Biochemist: How does a binder grip a site where greasy helical side chains lie among charges and a polar loop? Our target is a two-component system response regulator from Thiotrichales, possibly just one domain of it.

Target: MPDSLRFVIADDESHIRNLLEIMVSSIGYEVVGLAEDGKQALQMYTDLQPDVLLLDINMPNMSGVDVLHEVITMNPSAIVIMLTSLNSLDIVRQCLGGGAKQYILKDNSIDNMRTILEEAILKNITAELL

Starting minibinder: EEEEEEEEEEEEELEFLEEIIILFIEKHRDDIEEAKEFIEFLIKRTRRHNPEISPELQEIGDELLEDLHEDYEGHFGGRRRRRRFRRRRRRR

Predicted complex (target, then binder):
Amino acid sequence: MPDSLRFVIADDESHIRNLLEIMVSSIGYEVVGLAEDGKQALQMYTDLQPDVLLLDINMPNMSGVDVLHEVITMNPSAIVIMLTSLNSLDIVRQCLGGGAKQYILKDNSIDNMRTILEEAILKNITAELL
Amino acid sequence: EEEEEEEEEEEEELEFLEEIIILFIEKHRDDIEEAKEFIEFLIKRTRRHNPEISPELQEIGDELLEDLHEDYEGHFGGRRRRRRFRRRRRRR
């Protein structure tokens, strides 16, 4: 696992944002921004330049799909991990084709969410450093 | 050996969930309703996904909420919070 990484978390559900912030911190990484909507997410990505963006699909003001598109346009190597519900899986497939590196079902067990996050970090951070 | 390994995995997950609750309470100690909602959120998810540890998580959550509620209503600080952590040293 990398020594330090900086995260922005974007989700309009406060309990999910809080859970993910604590999970990222317990793994040993820093959360540098918490966004409640897509416009905030894009602005924070631009201003804070995180290593990883955790990005909910269904957000007000700007959808996560649109945020992903803008982020990948700015930085084709961006590490974006989508946060999704079961009823959004078709959209997730589109996001993966559009450059997202992984997805996490928000209704997963907390242990599975942690495992998926750690695996996504390892696979994508190692690949970028090569 | 399989039963020991399974119990050890469940205990580790429970300790992680407890840590999440404690960290959330520390961050939001001025808002007892938000802490209650977050703990209920975790318990509901745990019941769905890991029913074997859900009763223990419920007990942990109830105790932490009781301590938080007592601090809010009767006192200025969270002195009782550390008392609970000392009681949680593993003995089983």

Structural biologist: The structures are computed, and each change in binding reflects how a prediction model rates the variant's interface, with nothing measured. Initially, binder helices 1 and 2 cover the target's I16, L19, I22 and I110, while helix 2 also reaches the target loop from K106 to S109.

Biochemist: What does E13D/L42F/R45Q do, across those helices?

Structural biologist: It is predicted to diminish binding, and the model cannot place the variant reliably. The parent, our best design so far, has L42 against target I110, R45 hydrogen-bonding to the target's K106 and N108 backbone, and E13 near target D111. Extra bulk at 42 or shorter reach at 45 could be responsible.

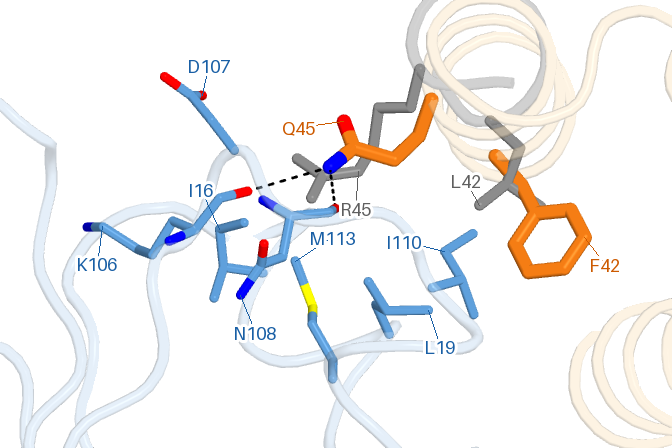
R45Q and L42F near target K106, N108 and I110, with old side chains gray, new ones orange and target residues blue. In every panel, a dashed line is a polar contact in that particular model; only those that persist from model to model count as bonds in the text.

Biochemist: And R45N/N50Q, in helix 2 and the following loop?

Structural biologist: Predicted binding holds about level, so the parent stays. N45 keeps the bond to target N108, loses the one to K106 and meets I110, perhaps an even trade. Q50 gives up a marginal contact with target S109.

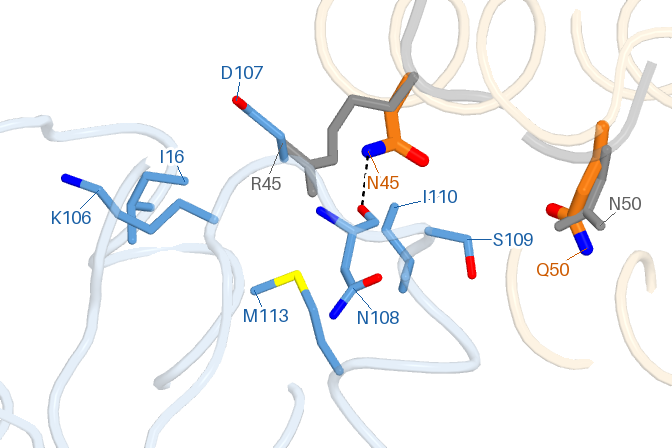
R45N and N50Q beside target K106, N108, S109 and I110.

Biochemist: What about E34Y/L42D, both in helix 2?

Structural biologist: The pair is predicted to diminish binding and leaves the placement uncertain. Binder E34 only grazes target N18, but L42 lies against target I110, where a charged aspartate is plausibly a poor substitute.

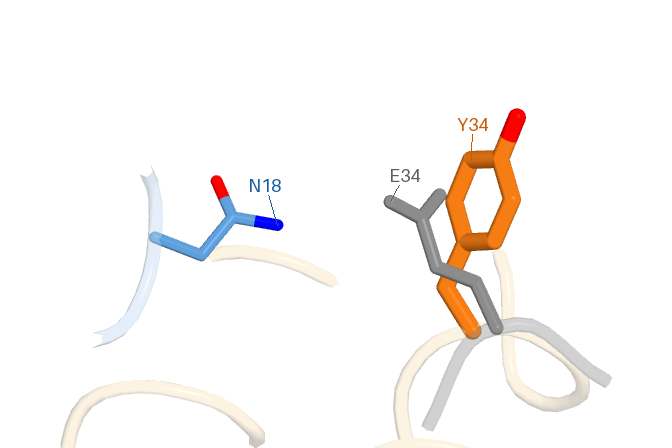
E34Y near target N18, with the variant laid onto the parent's pose.

Biochemist: How does H28K/A35V/H69I fare, spanning a loop and helices 2 and 3?

Structural biologist: It is predicted to boost binding and becomes the parent. Binder H28 brushed target N18, and none of the new residues touches the target consistently. Binder R45 now meets target I110, but contacts leave the gain largely unexplained.

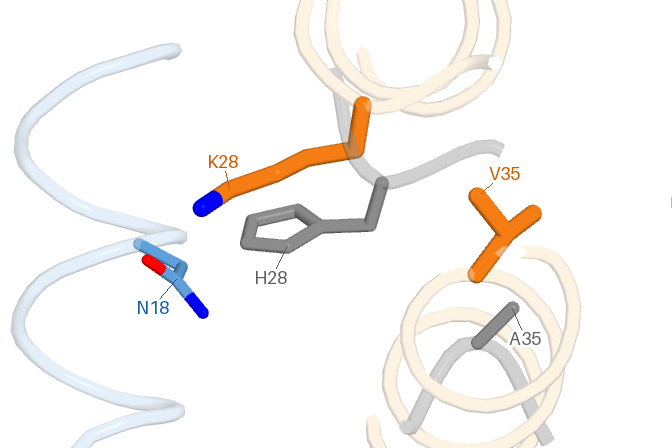
H28K and A35V, shown with target N18.

Biochemist: What happens with E19H/F38N, in helices 1 and 2?

Structural biologist: Binding is predicted to diminish sharply, with no trustworthy arrangement. Binder E19 hardly reaches target S26, whereas F38 covers target N18 and L19. A small amide probably cannot replace that nonpolar surface.

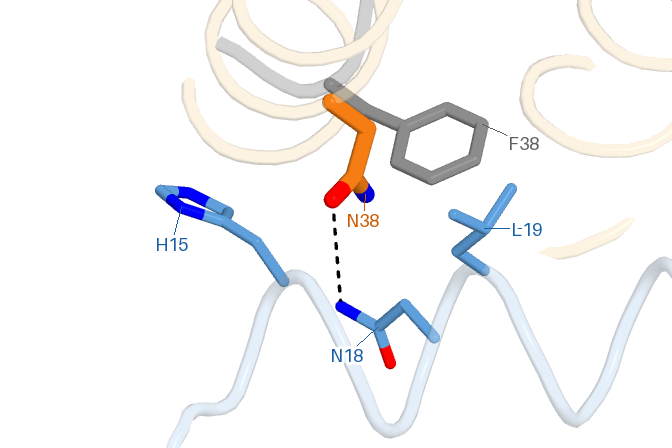
F38N beside target H15, N18 and L19.

Biochemist: And L42Y/R45E in helix 2?

Structural biologist: This is predicted to diminish binding greatly, and the docking is unresolved. Both original residues touch target I110. Tyrosine may crowd it, while glutamate cannot donate arginine's hydrogen bonds to the target backbone and brings negative charge near target D107.

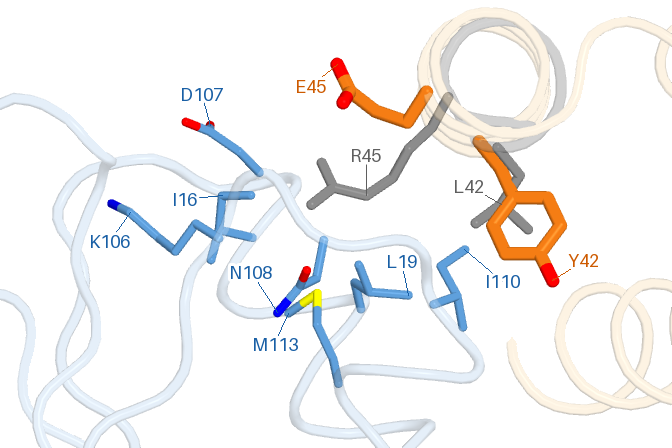
R45E and L42Y near target K106, D107, N108 and I110.

Biochemist: What of F38Y/N50H, in helix 2 and its loop?

Structural biologist: Predicted binding diminishes steeply, without a dependable pose. Binder N50 has no lasting contact, so suspicion falls on 38, where a hydroxyl might be awkward to bury near target L19. Neither substitution is tested alone, though.

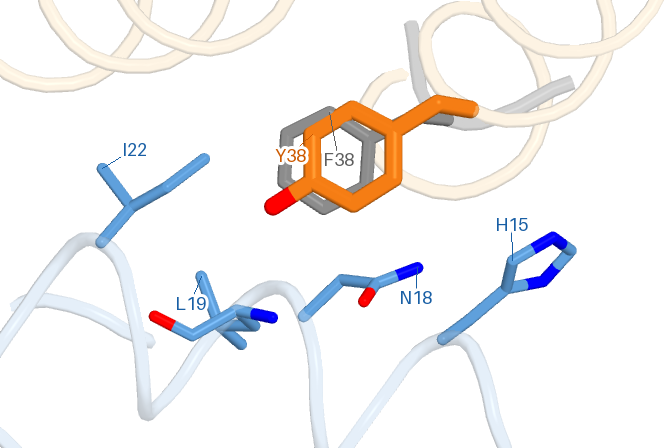
F38Y among target H15, N18, L19 and I22.

Biochemist: How about F16Y/R45W, one in each contacting helix?

Structural biologist: Together they are predicted to boost binding, giving a new parent. Y16 keeps phenylalanine's contact with target R114, adds I110 and hydrogen-bonds to S26. W45 loses the bond to the target's K106 backbone but keeps N108's, and spreads over I16, K106, I110 and M113. Indole seems suited to a greasy patch edged by backbone. Binder E13 also gains backbone bonds to target I110 and D111, while binder L42 leaves I110 and H49 loses its bond to target D107.

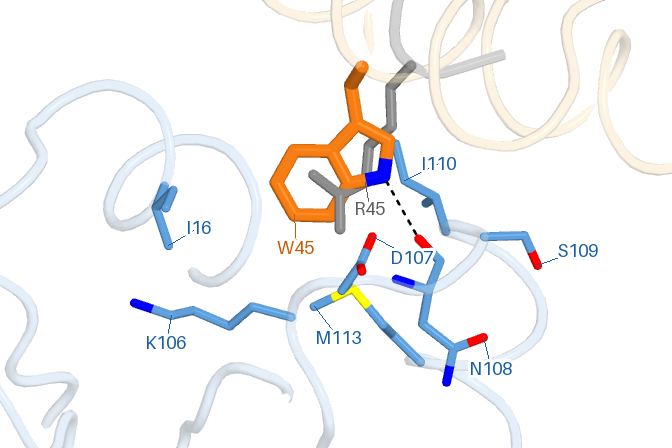
R45W among target I16, K106, N108, I110 and M113.

Biochemist: And E15D/I22L, within helix 1?

Structural biologist: Binding is predicted to be essentially unchanged, and the parent stands. Neither binder position engages the target before or after. Binder E13 loses its bond to target D111, apparently at little cost.

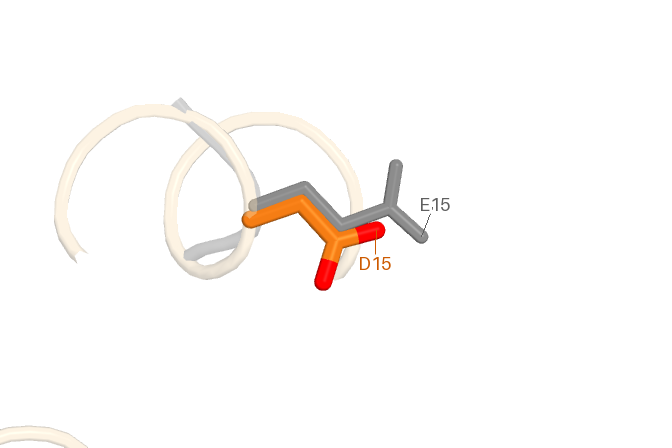
E15D, with no target residue close enough to draw.

Biochemist: What does L17F/F24M do in that helix?

Structural biologist: It is predicted to diminish binding substantially. F17 still meets target I110, and M24 still meets target N18 and I22. However, binder E13 loses its backbone bonds and Y16 its bond to target S26. Helix 1 may sit differently, and new bonds from binder E34 and H49 do not compensate.

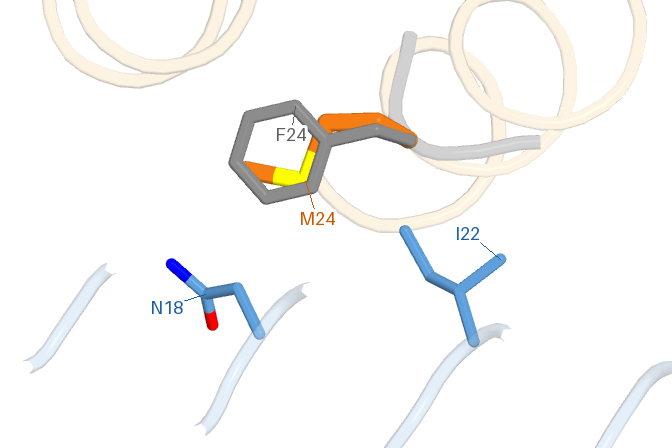
F24M beside target N18 and I22.

Biochemist: And E13D/L23E, also in helix 1?

Structural biologist: A boost in binding is predicted, so this becomes the parent. D13 lacks glutamate's backbone bonds and remains near the like-charged target D111, while E23 touches target I22 as leucine did. Binder F38 gains target H15, and H49 gains target S109. That may reflect better seating, but the substitutions' own contacts do not explain the gain.

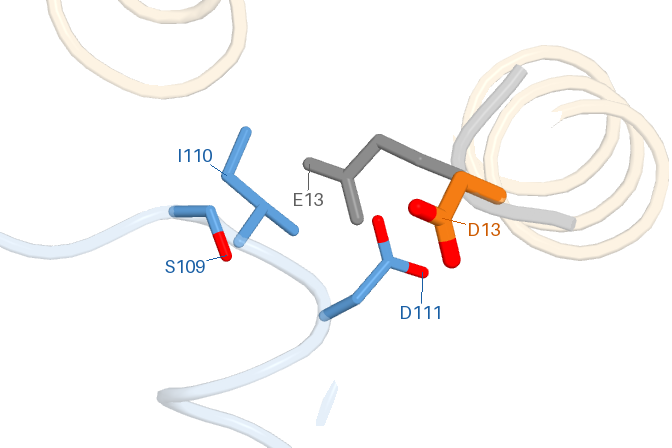
E13D near target S109, I110 and D111.

Biochemist: What comes of D13E/E37K, in helices 1 and 2?

Structural biologist: They are predicted to diminish binding. E13 regains a bond to the target's I110 backbone, but binder H49 loses target S109. Position 37 skims target H15 with either charge. Restoring a hydrogen bond evidently guarantees nothing, though the lysine could be at fault.

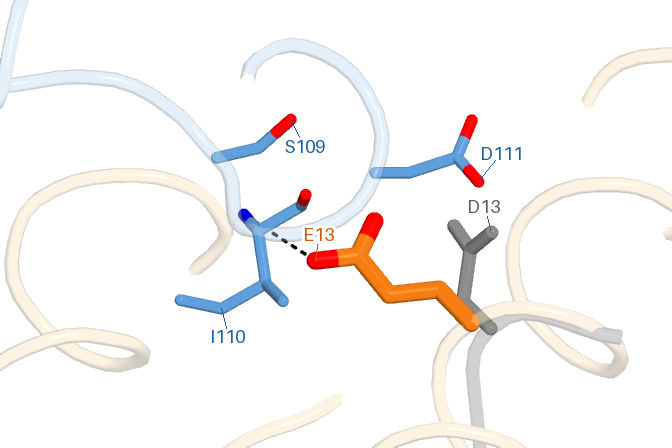
D13E near target S109, I110 and D111.

Biochemist: How does E9L/F24Y/E37K do, across the same helices?

Structural biologist: Predicted binding diminishes markedly. Binder position 9 stays off the target, and 37 remains peripheral. Y24 keeps phenylalanine's contacts with target N18 and I22 and adds a hydrogen bond to N18, so the contacts offer no clear reason.

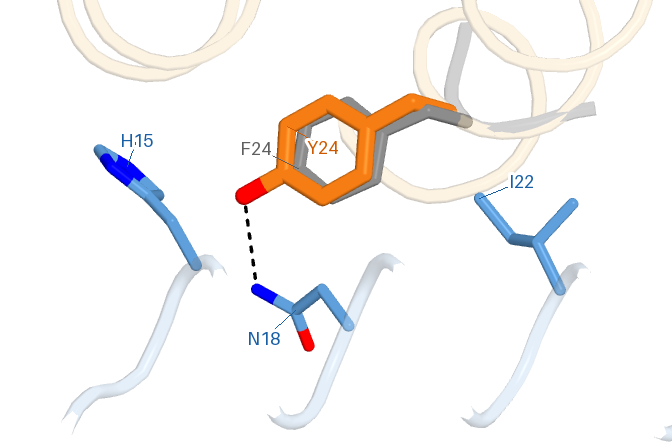
F24Y beside target H15, N18 and I22.

Biochemist: And F24Y with the loop substitution N50G?

Structural biologist: That is predicted to diminish binding severely, with the placement in doubt. Binder N50 only brushes target S109 and D111, though glycine could loosen the loop. Tyrosine at 24 is common to both rounds, hinting that its hydroxyl is unwelcome near target N18 and I22.

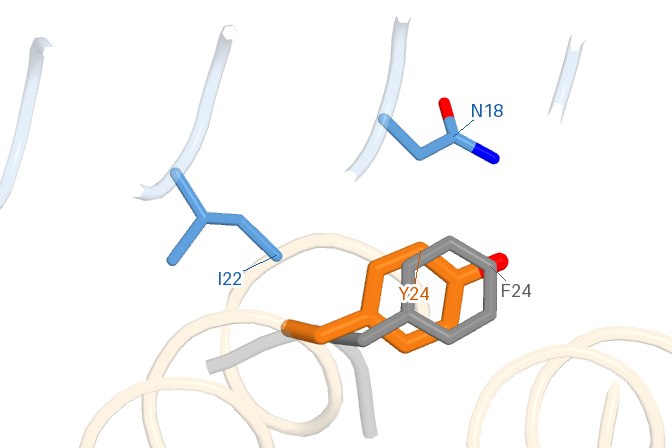
F24Y near target N18 and I22.

Biochemist: What about F38L/W45Y in helix 2?

Structural biologist: Binding is predicted to diminish heavily, and no credible pose emerges. The parent's F38 spans target H15, N18, L19 and I22, while W45 covers the patch around target M113. Shrinking both probably sacrifices too much buried surface.

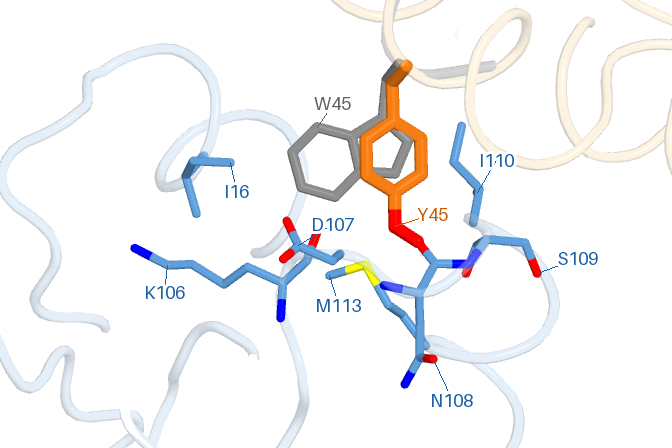
W45Y near target I16, K106, I110 and M113.

Biochemist: And Y16L/W45Q, in helices 1 and 2?

Structural biologist: The prediction is for greatly diminished binding. L16 retains target R114 but loses S26 and I110. Q45 bonds to the target's K106 and N108 backbone but abandons the nonpolar patch. Binder R48 and H49 gain polar links to target D107, which seem unable to replace the rings.

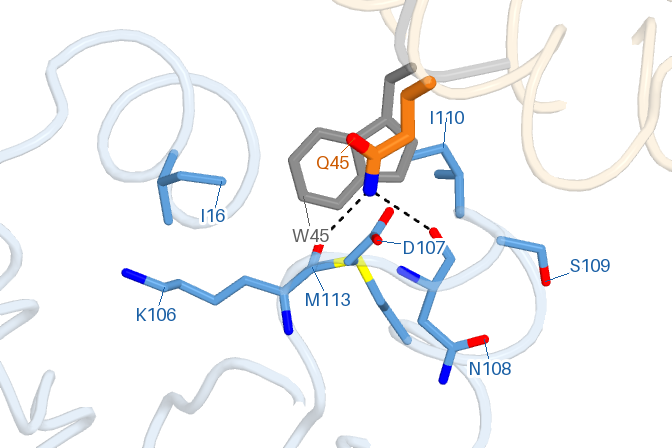
W45Q near target I16, K106, N108, I110 and M113.

Biochemist: How does W45Y/R48W fare, in helix 2?

Structural biologist: It is predicted to diminish binding by a wide margin. Y45 bonds to the target's K106 and N108 backbone and touches I110, but misses I16 and M113. W48 loses arginine's faint contact with target D107, and binder F41 slips off target L19. Tyrosine seems to favor the loop over the greasy patch.

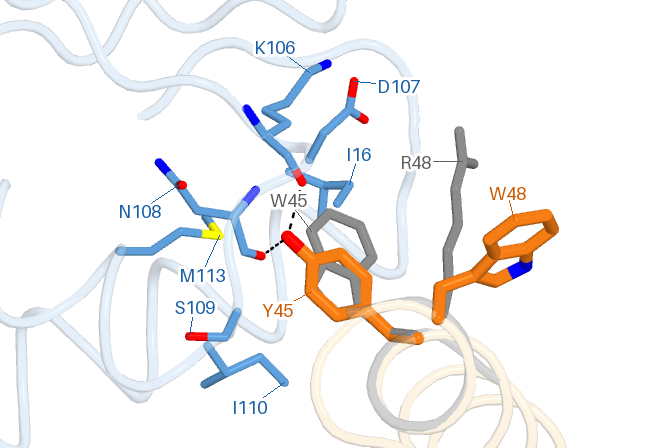
W45Y and R48W near target I16, D107, N108, I110 and M113.

Biochemist: Which design comes out best?

Structural biologist: The one carrying E13D/F16Y/L23E/H28K/A35V/R45W/H69I. It is predicted to bind far better than the start, with a confidently modelled interface.

Final design: EEEEEEEEEEEEDLEYLEEIIIEFIEKKRDDIEEVKEFIEFLIKWTRRHNPEISPELQEIGDELLEDLIEDYEGHFGGRRRRRRFRRRRRRR

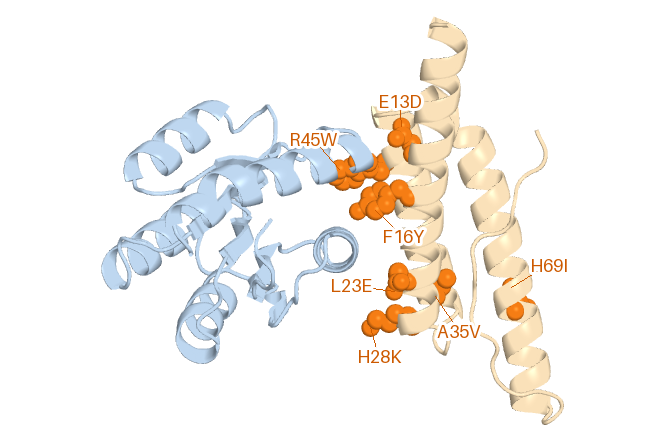
The final complex, with the target pale blue, the binder pale orange and side chains that differ from the start as orange spheres.

Biochemist: So what does this target want?

Structural biologist: The predictions favor a nonpolar core of binder L17, I20, F24, F38 and F41 over target I16, L19, I22 and I110. They favor rings that also hydrogen-bond at its edges: W45 reaching target M113 and the N108 backbone, and Y16 reaching target S26. Around these, binder K27 pairs with target E21, H49 lies along the target loop, and D13 and E23 are accommodated.

Variants fare worse when they replace F24, F38 or W45, or put an aromatic or acidic residue at binder position 42, although the substitutions always come in combination, so individual blame is inferred. Above all, the predictions argue against trading nonpolar coverage for extra hydrogen bonds.